# Fitting an antibody to a bacterial Fic-like protein

A phenylalanine on a helix near the target's N-terminus is this site's most distinctive residue, a large aromatic ring flanked in sequence by a lysine and an alanine. The target is a bacterial protein containing a Fic-like (filamentation induced by cAMP) C-terminal domain, and the binder is an antibody Fv.

Target sequence: MTGKFAGEIYKLLRGLAKCSLTGTEAQAALALKGQANFKDRYLGPALKAGLVEMTIPDKPRSSKQKYRLPEKGRKVLDGIKGDGE

Starting antibody: VH: QVQLKESGPGILQPSQTLSLTCSFSGFSLDTIPGDRSWIRQPSGKGLEWLAHIFVFGLKLYNPSLKSRLKISKDTSNNQVFLKITSVDTADTATYYCVQGGRGYWGQGTSVTVSS VL: DIVLTQSPGSLAVSLGQRATISCRASESLYDDGDNYLHWYQQKPGQPPKLLIYRASKRASGIPDRFSGSGSRTDFTLTINPVEADDVATYYCQQVYSDQYTFGAGTKLEIK

The two are predicted to dock like this:
């Protein structure tokens, strides 16, 4: 059964499945408090695991940076549908 | 059908590293999502969560033990591992592997740290 | 960390009667419509078995005489009617924080 933390990653992946989001938009979709908590606990690990990717990877601190869902992230999201049984 | 089985050393000495393996069948770590946890229980006592590895690779640790714990996985062999360094008698317990999505628990493996 | 306090530590209930087990959390477990608390049953010599997830949802194969209720910090597992097969220790677990803690357990006996 999914804990709150896994549920937040799941929400992040679902939010990105439809379109690219800025870091601020992604954080708002999760209703999380504190930017450090969002970046350190959710976005950073998701990027490292290849579940989320930058749209401008060669300029990681760009003010135009957005995040999107690559193939690996889509596969994980599709597989999560069976996790509640 | 899903089956989980823990294996470990049975008995070890204080200061050694406890290595545990959870083997499972009926699904793949990469294609069947779900949390994987290690939980322990000393004889006649309650349940203590140790560590968790998410399907997406992030790891959580019980903070009272986290400097001694390492969880990892090997998807090609359908295995999840837990190491506990510098064991002492307080680490004597039955150790369970749990697949979180459907609440599947292994039967447990008994570990005794003898003085 | 989040402390879960179960009460009572043990109780004895007649067959056919109602058993009520409480779990109180030191912090709210509620977020976005869900309460991140689970209930487990453990019989001697067996691994725990998931009964209720997210406070009120029955796990697959669990009969409806097991029900969970409560929100935020106060949670209840109800067994009604109690049957002989229900002799076990019952644990609550929170998965709200990044350290998944358990209550100390409640032992149910038939009187």
């Amino acid at each position: 059964m999914t804990g709150k933390f896994a549920g937040e990653i799941y929400k992040l992946l679902r939010g990105l499945a439809k379109c690219s989001l800025t870091g601020t938009e992604a954080q708002a979709a999760l209703a999380l408090k504190g930017q450090a908590n969002f970046k350190d606990r959710y976005l950073g690990p998701a990027l490292k695991a290849g579940l989320v990717e930058m749209t401008i990877p060669d300029k990681p601190r760009s003010s135009k940076q957005k995040y999107r869902l690559p193939e690996k992230g889509r596969k994980v999201l599709d597989g999560i549908k069976g996790d509640g049984e | 059908q899903v089956q989980l089985k823990e294996s470990g050393p049975g008995i070890l000495q204080p200061s050694q590293t406890l290595s545990l393996t959870c083997s499972f069948s009926g699904f793949s770590l990469d294609t069947i999502p779900g949390d994987r946890s290690w939980i322990r229980q000393p004889s006649g006592k309650g349940l203590e969560w140790l560590a968790h590895i998410f399907v997406f690779g992030l790891k959580l640790y019980n903070p009272s033990l986290k400097s001694r714990l390492k969880i990892s996985k090997d998807t090609s062999n359908n295995q999840v591992f837990l190491k506990i360094t510098s064991v002492d008698t307080a680490d004597t317990a039955t150790y369970y592997c749990v697949q979180g999505g459907r609440g599947y628990w292994g039967q447990g493996t008994s570990v005794t740290v003898s003085s | 960390d989040i402390v879960l306090t179960q009460s009572p530590g043990s109780l004895a209930v007649s067959l056919g009667q109602r058993a009520t087990i409480s779990c109180r959390a030191s912090e709210s477990l509620y977020d976005d419509g869900d309460n991140y608390l689970h209930w487990y049953q453990q019989k001697p010599g067996q691994p725990p078995k998931l009964l209720i997830y997210r406070a009120s949802k029955r796990a697959s194969g669990i009969p409806d005489r097991f029900s969970g209720s409560g929100s935020r910090t106060d949670f209840t597992l109800t067994i009604n009617p109690v049957e002989a097969d229900d002799v076990a220790t019952y644990y609550c677990q929170q998965v709200y924080s990044d350290q998944y803690t358990f209550g100390a357990g409640t032992k149910l006996e038939i009187k």

Binder residues carry HC (heavy chain) or LC (light chain); all others belong to the target. Numbering runs sequentially along each chain. Each trial is compared with the template, the best design so far. All structures and binding outcomes are computational estimates, and none has been measured.

## CDR-H2 and the other heavy-chain loops

Problem 1: What does HC F54W do to the starting design?

Solution: Computed binding is about the same, so the template stays. Neither version can be placed reliably on the target, so this trial says little about ring size.

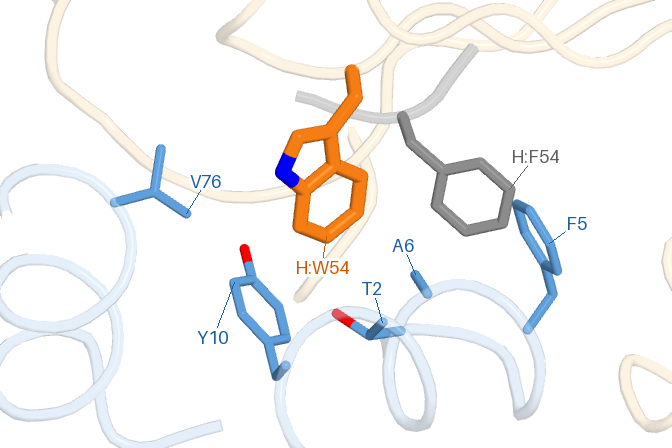
HC F54W near target Phe5 and Ala6, with the old side chain gray, the new one orange and target residues blue. Each close-up shows one of several predicted models, with close polar atoms joined by dashes; only those that persist from model to model count as bonds in the text.

Problem 2: How does HC I32P + L58I + G101S fare?

Solution: It is predicted to bind more tightly and becomes the template. A credible binding mode appears: HC Ile58 lies against Phe5, Ile9 and Pro45, HC Pro32 meets Gly79, and HC Ser101 touches Met1 and shares a backbone hydrogen bond with it. Branched, nonpolar isoleucine plausibly suits its hydrophobic patch, but the three substitutions share the credit.

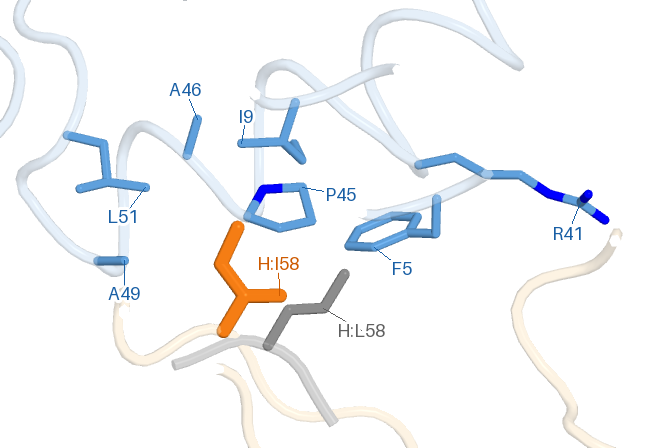
HC L58I with target Phe5, Ile9, Pro45 and Leu51.

## The light chain around Lys4

Problem 3: Does LC Y96W make a difference?

Solution: Predicted affinity hardly moves, and the template is retained. Either aromatic ring rests against Lys4, whose long hydrocarbon stem suits a flat partner. A new salt bridge between LC Asp31 and Lys4 brings no evident gain.

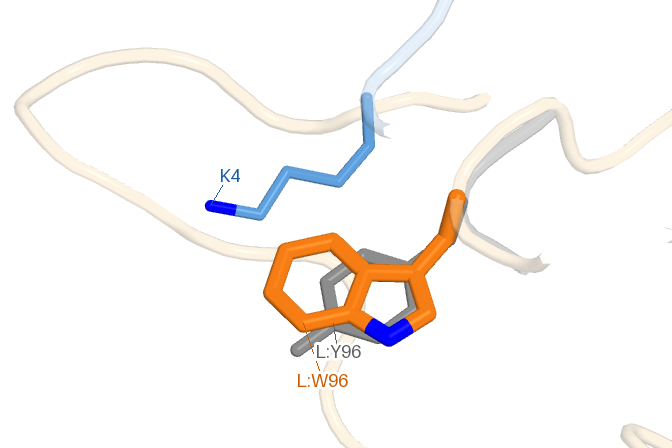
LC Y96W beside target Lys4.

Problem 4: What follows from LC D31S?

Solution: Computed binding holds steady, and the substitution is not kept. Serine preserves the contact with Lys4 and removes a negative charge close to Glu8, while LC Asp32 gains a salt bridge to Lys11. These favorable-looking changes do not explain the flat result.

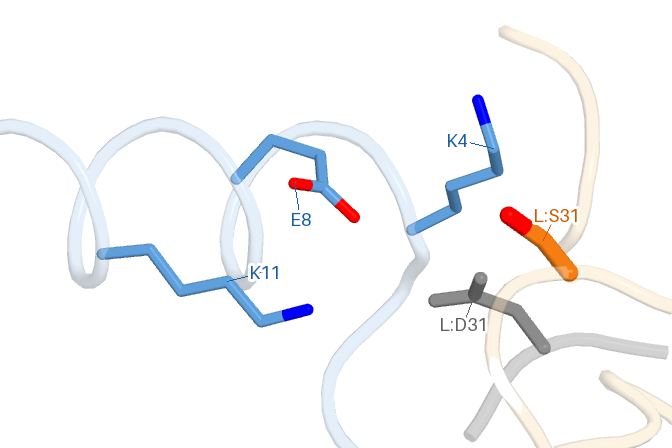
LC D31S with target Lys4, Glu8 and Lys11.

Problem 5: What happens with HC F54W + HC G100V + LC D31Q?

Solution: The combination is expected to hurt and is dropped. In the template, HC Phe54 sits against Phe5 and Ala6, HC Gly100 bonds to the Met1 backbone, and LC Asp31 touches Lys4. The variant has no dependable placement. Crowding by the larger heavy-chain residues is one possible cause.

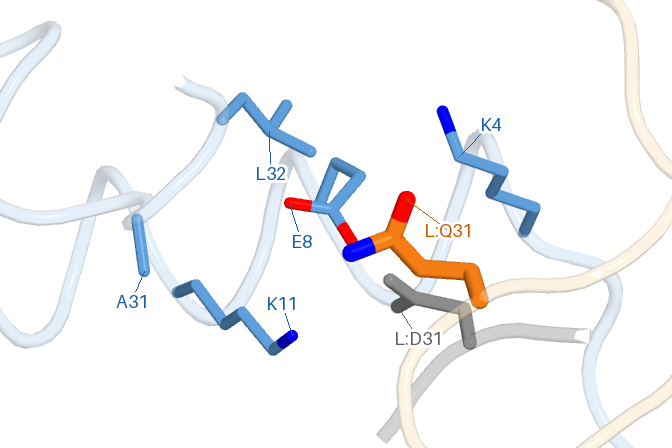
LC D31Q with target Lys4, Glu8 and Lys11.

## The rim and the surface around Phe5 and Met1

Problem 6: What is the effect of HC P33G?

Solution: Computed binding goes up, and the substitution is carried forward. HC Pro33 only grazes Asp83, and glycine makes no lasting target contact, so contacts do not explain the gain. Replacing rigid proline with flexible glycine may let CDR-H1 settle more comfortably.

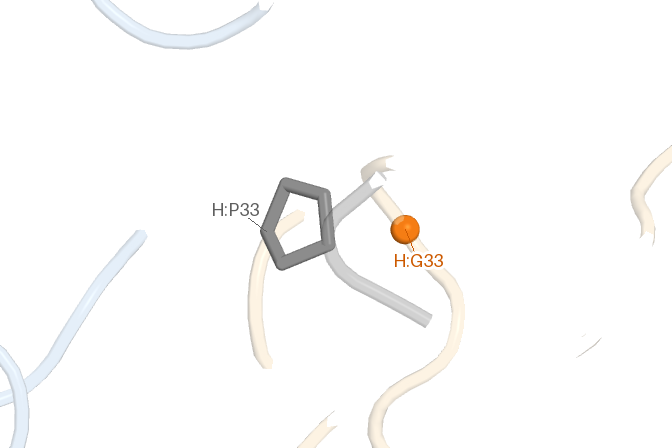
HC P33G, with the old binder laid onto the new pose and no target residue close enough to draw.

Problem 7: How does HC F54Y + HC G100L + LC D98E compare?

Solution: Predicted affinity is lower, so the template stands. HC Tyr54 keeps the contacts with Phe5 and Ala6, and LC Glu98 turns a marginal touch on Arg41 into a salt bridge. However, HC Leu100 loses glycine's backbone hydrogen bond and scarcely reaches Met1. Together with the valine trial, this suggests little room at HC position 100, though neither trial isolates it.

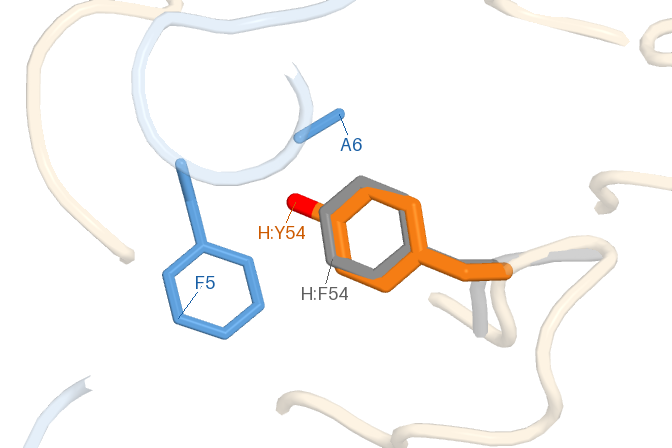
HC F54Y with target Phe5 and Ala6.

Problem 8: What comes of HC F54W + LC Y96D + LC D98Y?

Solution: Computed binding falls sharply, and the set is discarded. No reliable complex remains. The substitutions enlarge the ring beside Phe5 and Ala6, remove the ring against Lys4, and take away an acid near Arg41. Since tyrosine and tryptophan both serve at LC position 96, Lys4 may prefer a broad surface there to a short, oppositely charged side chain.

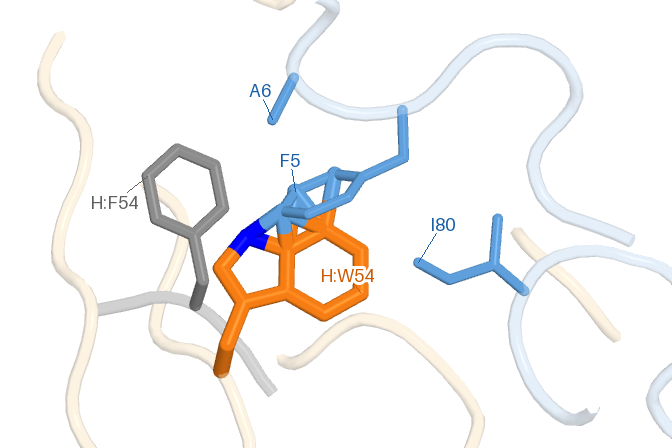
HC F54W with target Phe5, Ala6 and Ile80.

Problem 9: What does LC Y36R + Y53K + D98L do?

Solution: The variant is predicted to bind far more weakly and is set aside, with no convincing placement. In the template, LC Tyr36 covers Gly3 and Lys4, framework LC Tyr53 touches Met1, and LC Asp98 grazes Arg41. Trading two rings for positive charges probably sacrifices packing and invites repulsion from Lys4.

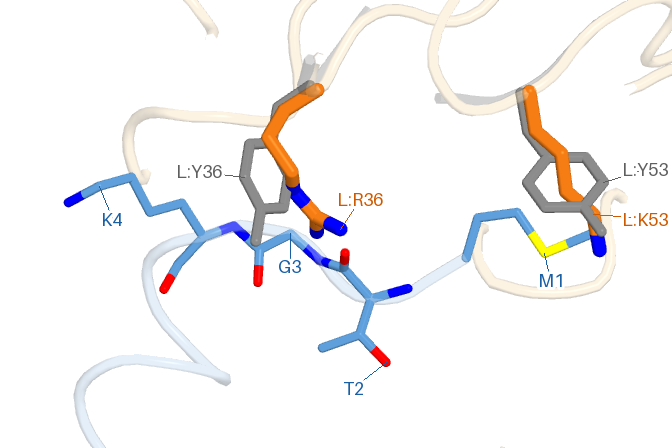
LC Y36R + Y53K laid onto the earlier design's pose, with target Met1, Thr2, Gly3 and Lys4.

## CDR-L3 and CDR-H2

Problem 10: Where does HC V55S + LC V95E lead?

Solution: Predicted affinity is higher, and both substitutions enter the template. HC Ser55, like the valine before it, only brushes Tyr10. LC Glu95 keeps the backbone hydrogen bond with Lys4 but gives up valine's contact with Gly3. Elsewhere, LC Asp98 comes to rest on Phe5, and HC Gly100 loses its bond to Met1, which therefore seems dispensable. An acid near positively charged Lys4 may contribute, although the pair is not separated.

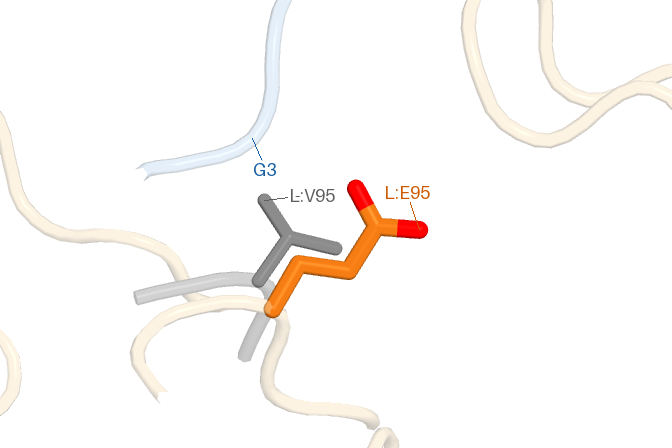
LC V95E beside target Gly3.

Problem 11: How does HC P32M + HC F56L + LC D98M perform?

Solution: It is expected to hurt badly and is not adopted. The binding mode becomes uncertain. In the template, HC Phe56 nestles among Ala6, Ile9, Tyr10, Leu51 and Val76, a hydrophobic hollow that the smaller leucine may fill poorly. The trial also replaces HC Pro32, which touches Asp83, and LC Asp98, which by now both contacts Phe5 and forms a salt bridge with Arg41.

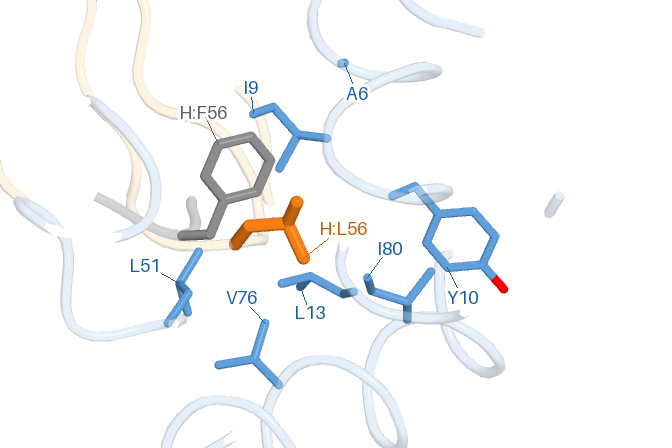
HC F56L among target Ala6, Ile9, Tyr10, Leu51 and Val76.

Problem 12: What results from HC G57D + LC K57N + LC D98T?

Solution: Computed binding is essentially unchanged, and the template stays. HC Asp57 forms a salt bridge with Lys72, where glycine merely skimmed Ala49. LC Thr98 keeps Phe5 but loses Arg41, and HC Leu60 slips off Phe5. LC position 57 has no stable target contact either way. The gained and lost salt bridges may roughly cancel.

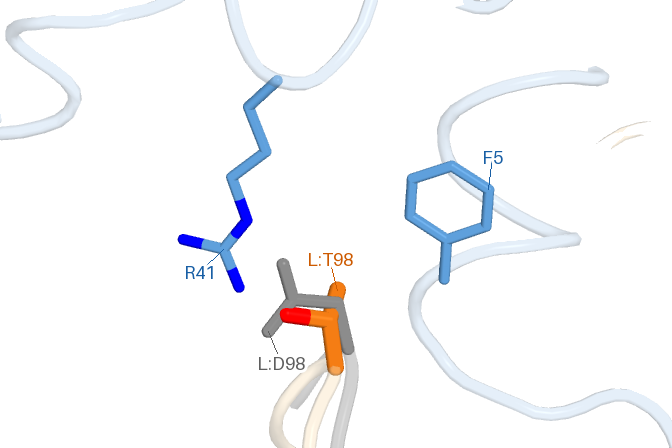
LC D98T with target Phe5 and Arg41.

Problem 13: What about HC L60V + HC S101I + LC D98T?

Solution: This set is expected to help and becomes the template. Yet HC Val60 no longer reaches Phe5, HC Ile101 loses the backbone bond to Met1, and LC Thr98 keeps Phe5 without the Arg41 salt bridge. LC Tyr36 also leaves Gly3, and LC His38 leaves Met1. Meanwhile LC Glu95 now bonds to the Lys4 backbone through its side chain instead of its own backbone. A carboxylate is a good partner for an exposed amide at the start of a helix, which might compensate, but the contacts do not fully explain the gain.

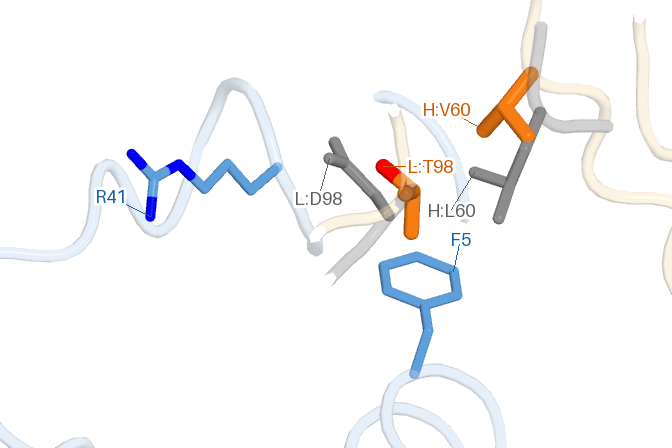
LC D98T + HC L60V with target Phe5 and Arg41.

## The N-terminal segment and the hydrophobic hollow

Problem 14: What is the effect of HC F54L + LC R54L + LC E95L?

Solution: Predicted affinity is much lower, and the template is kept. The variant lacks a trustworthy placement. Leucine offers neither the ring that HC Phe54 sets against Phe5 nor the polar groups with which LC Arg54 and LC Glu95 bond to the backbones of Thr2 and Lys4. LC Arg54 also lies against Met1. Any of these losses could matter.

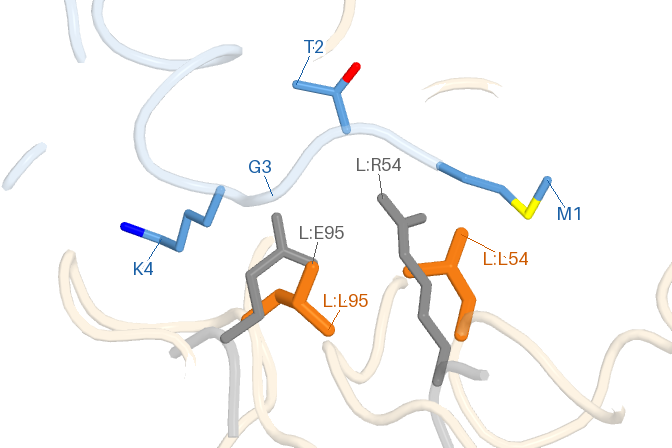
LC E95L + R54L with target Met1, Thr2, Gly3 and Lys4.

Problem 15: How does HC F54I + LC D31K + LC Y96H fare?

Solution: Computed binding drops steeply, with no well-defined complex, and the set is rejected. In this template LC Asp31 forms a salt bridge with Lys4. Serine was tolerated there earlier, but lysine may repel Lys4 despite having Glu8 nearby. The trial also shrinks the ring against Lys4 and removes the one against Phe5, so the cause is unresolved.

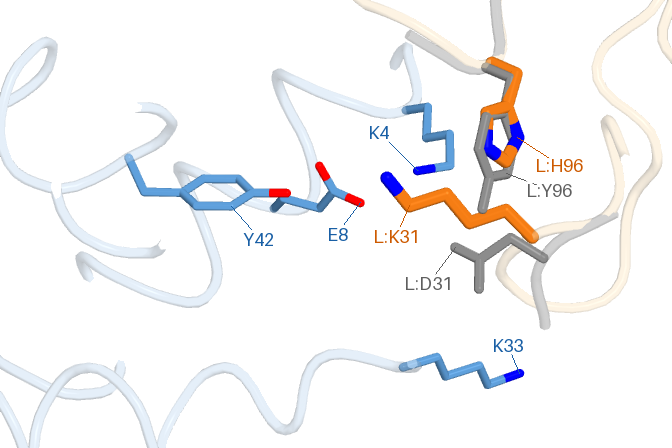
LC D31K + Y96H laid onto the earlier design's pose, with target Lys4, Glu8, Lys33 and Tyr42.

Problem 16: What happens with HC P32M + LC R54Y + LC E95W?

Solution: The design is predicted to bind much more weakly and is left behind. The antibody shifts, though contacts remain plentiful. HC Met32 leans on Tyr10, Ile80 and Asp83, where proline only grazed the last two, and LC Tyr54 preserves arginine's contacts with Met1 and Thr2. HC Phe56 gains Phe5, HC Ile101 bonds to Met1, and HC Ile58 trades Ile9 for Ala49. LC Trp95 touches Gly3 but holds Lys4 only backbone to backbone. Losing the glutamate, or the shift itself, may outweigh the added packing.

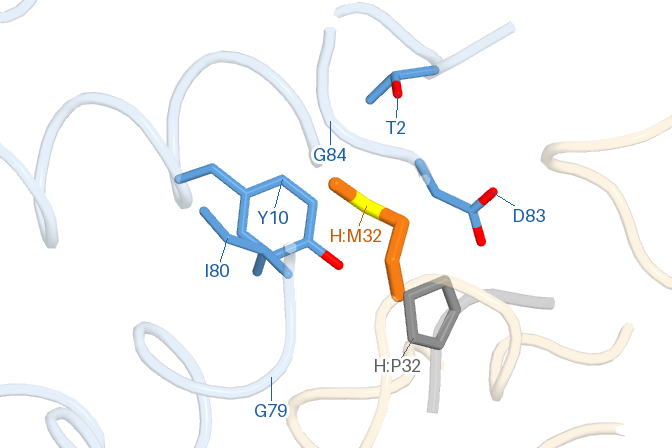
HC P32M with target Tyr10, Ile80 and Asp83.

Problem 17: What does LC Y53F + E95S change?

Solution: Computed binding goes down a long way, so the template holds. LC Phe53 has only a glancing contact with Met1, LC Ser95 reverts to the backbone-only bond with Lys4, and LC Asp31 loses its salt bridge. Added contacts with Phe5, Gly3 and Met1 do not make up for it. This again points to glutamate at LC position 95, though the missing tyrosine hydroxyl may also count.

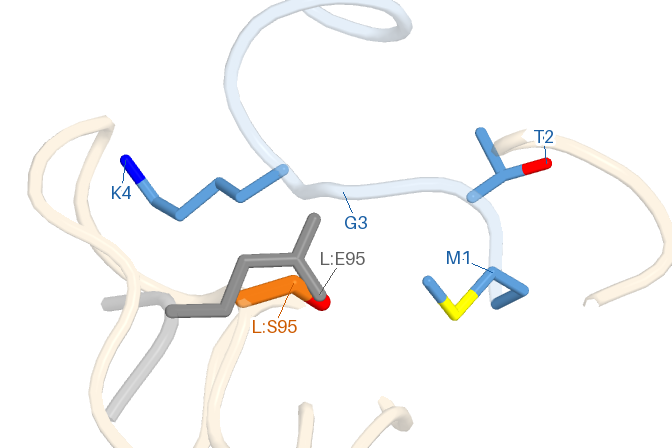
LC E95S with target Met1, Thr2, Gly3 and Lys4.

Problem 18: What follows from HC F56Y + HC I58Y + LC D31S?

Solution: Predicted affinity is far lower, and the template is unchanged. The variant cannot be placed with confidence. In the template, HC Phe56 fills the hollow, with HC Ile58 alongside against Phe5, Ile9, Pro45 and Leu51. Tyrosines add bulk and hydroxyl groups that are costly to bury. They are the likelier cause, since LC D31S alone was neutral earlier, although here it removes a salt bridge to Lys4.

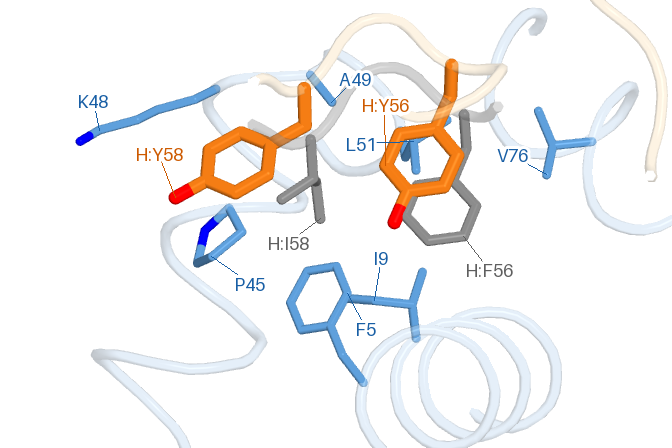
HC F56Y + I58Y with target Phe5, Ile9, Pro45, Leu51 and Val76.

## The whole interface

The best design comes from trial 13 and carries HC I32P + P33G + V55S + L58I + L60V + G101I and LC V95E + D98T. It is predicted to bind far more tightly than the start, with moderate confidence in the modelled interface.

Final antibody: VH: QVQLKESGPGILQPSQTLSLTCSFSGFSLDTPGGDRSWIRQPSGKGLEWLAHIFSFGIKVYNPSLKSRLKISKDTSNNQVFLKITSVDTADTATYYCVQGIRGYWGQGTSVTVSS VL: DIVLTQSPGSLAVSLGQRATISCRASESLYDDGDNYLHWYQQKPGQPPKLLIYRASKRASGIPDRFSGSGSRTDFTLTINPVEADDVATYYCQQEYSTQYTFGAGTKLEIK

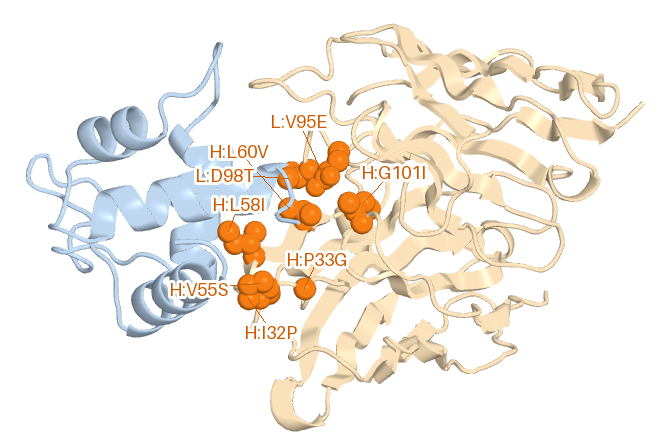
The final complex, with the target pale blue, the binder pale orange and side chains that differ from the start as orange spheres.

The predictions favor a hydrophobic CDR-H2 against the target's helices: HC Phe54 on Phe5, HC Phe56 in the hollow around Ile9, Tyr10 and Leu51, and HC Ile58 beside it. At the N-terminal segment they favor rings combined with polar partners. LC Tyr36 and an aromatic at LC position 96 flank Lys4, LC Tyr53 meets Met1, and LC Arg54 and LC Glu95 bond to the target's backbone. Glycine is preferred to proline at HC position 33, the only gain traced to a single substitution.

The cautions come from combined substitutions and are less certain. The predictions disfavor positive charges near Lys4, larger residues at HC position 100, replacing LC Glu95, and changing the size or polarity of the three hydrophobic CDR-H2 residues. Extra salt bridges or packing at the rim do not reliably raise predicted affinity.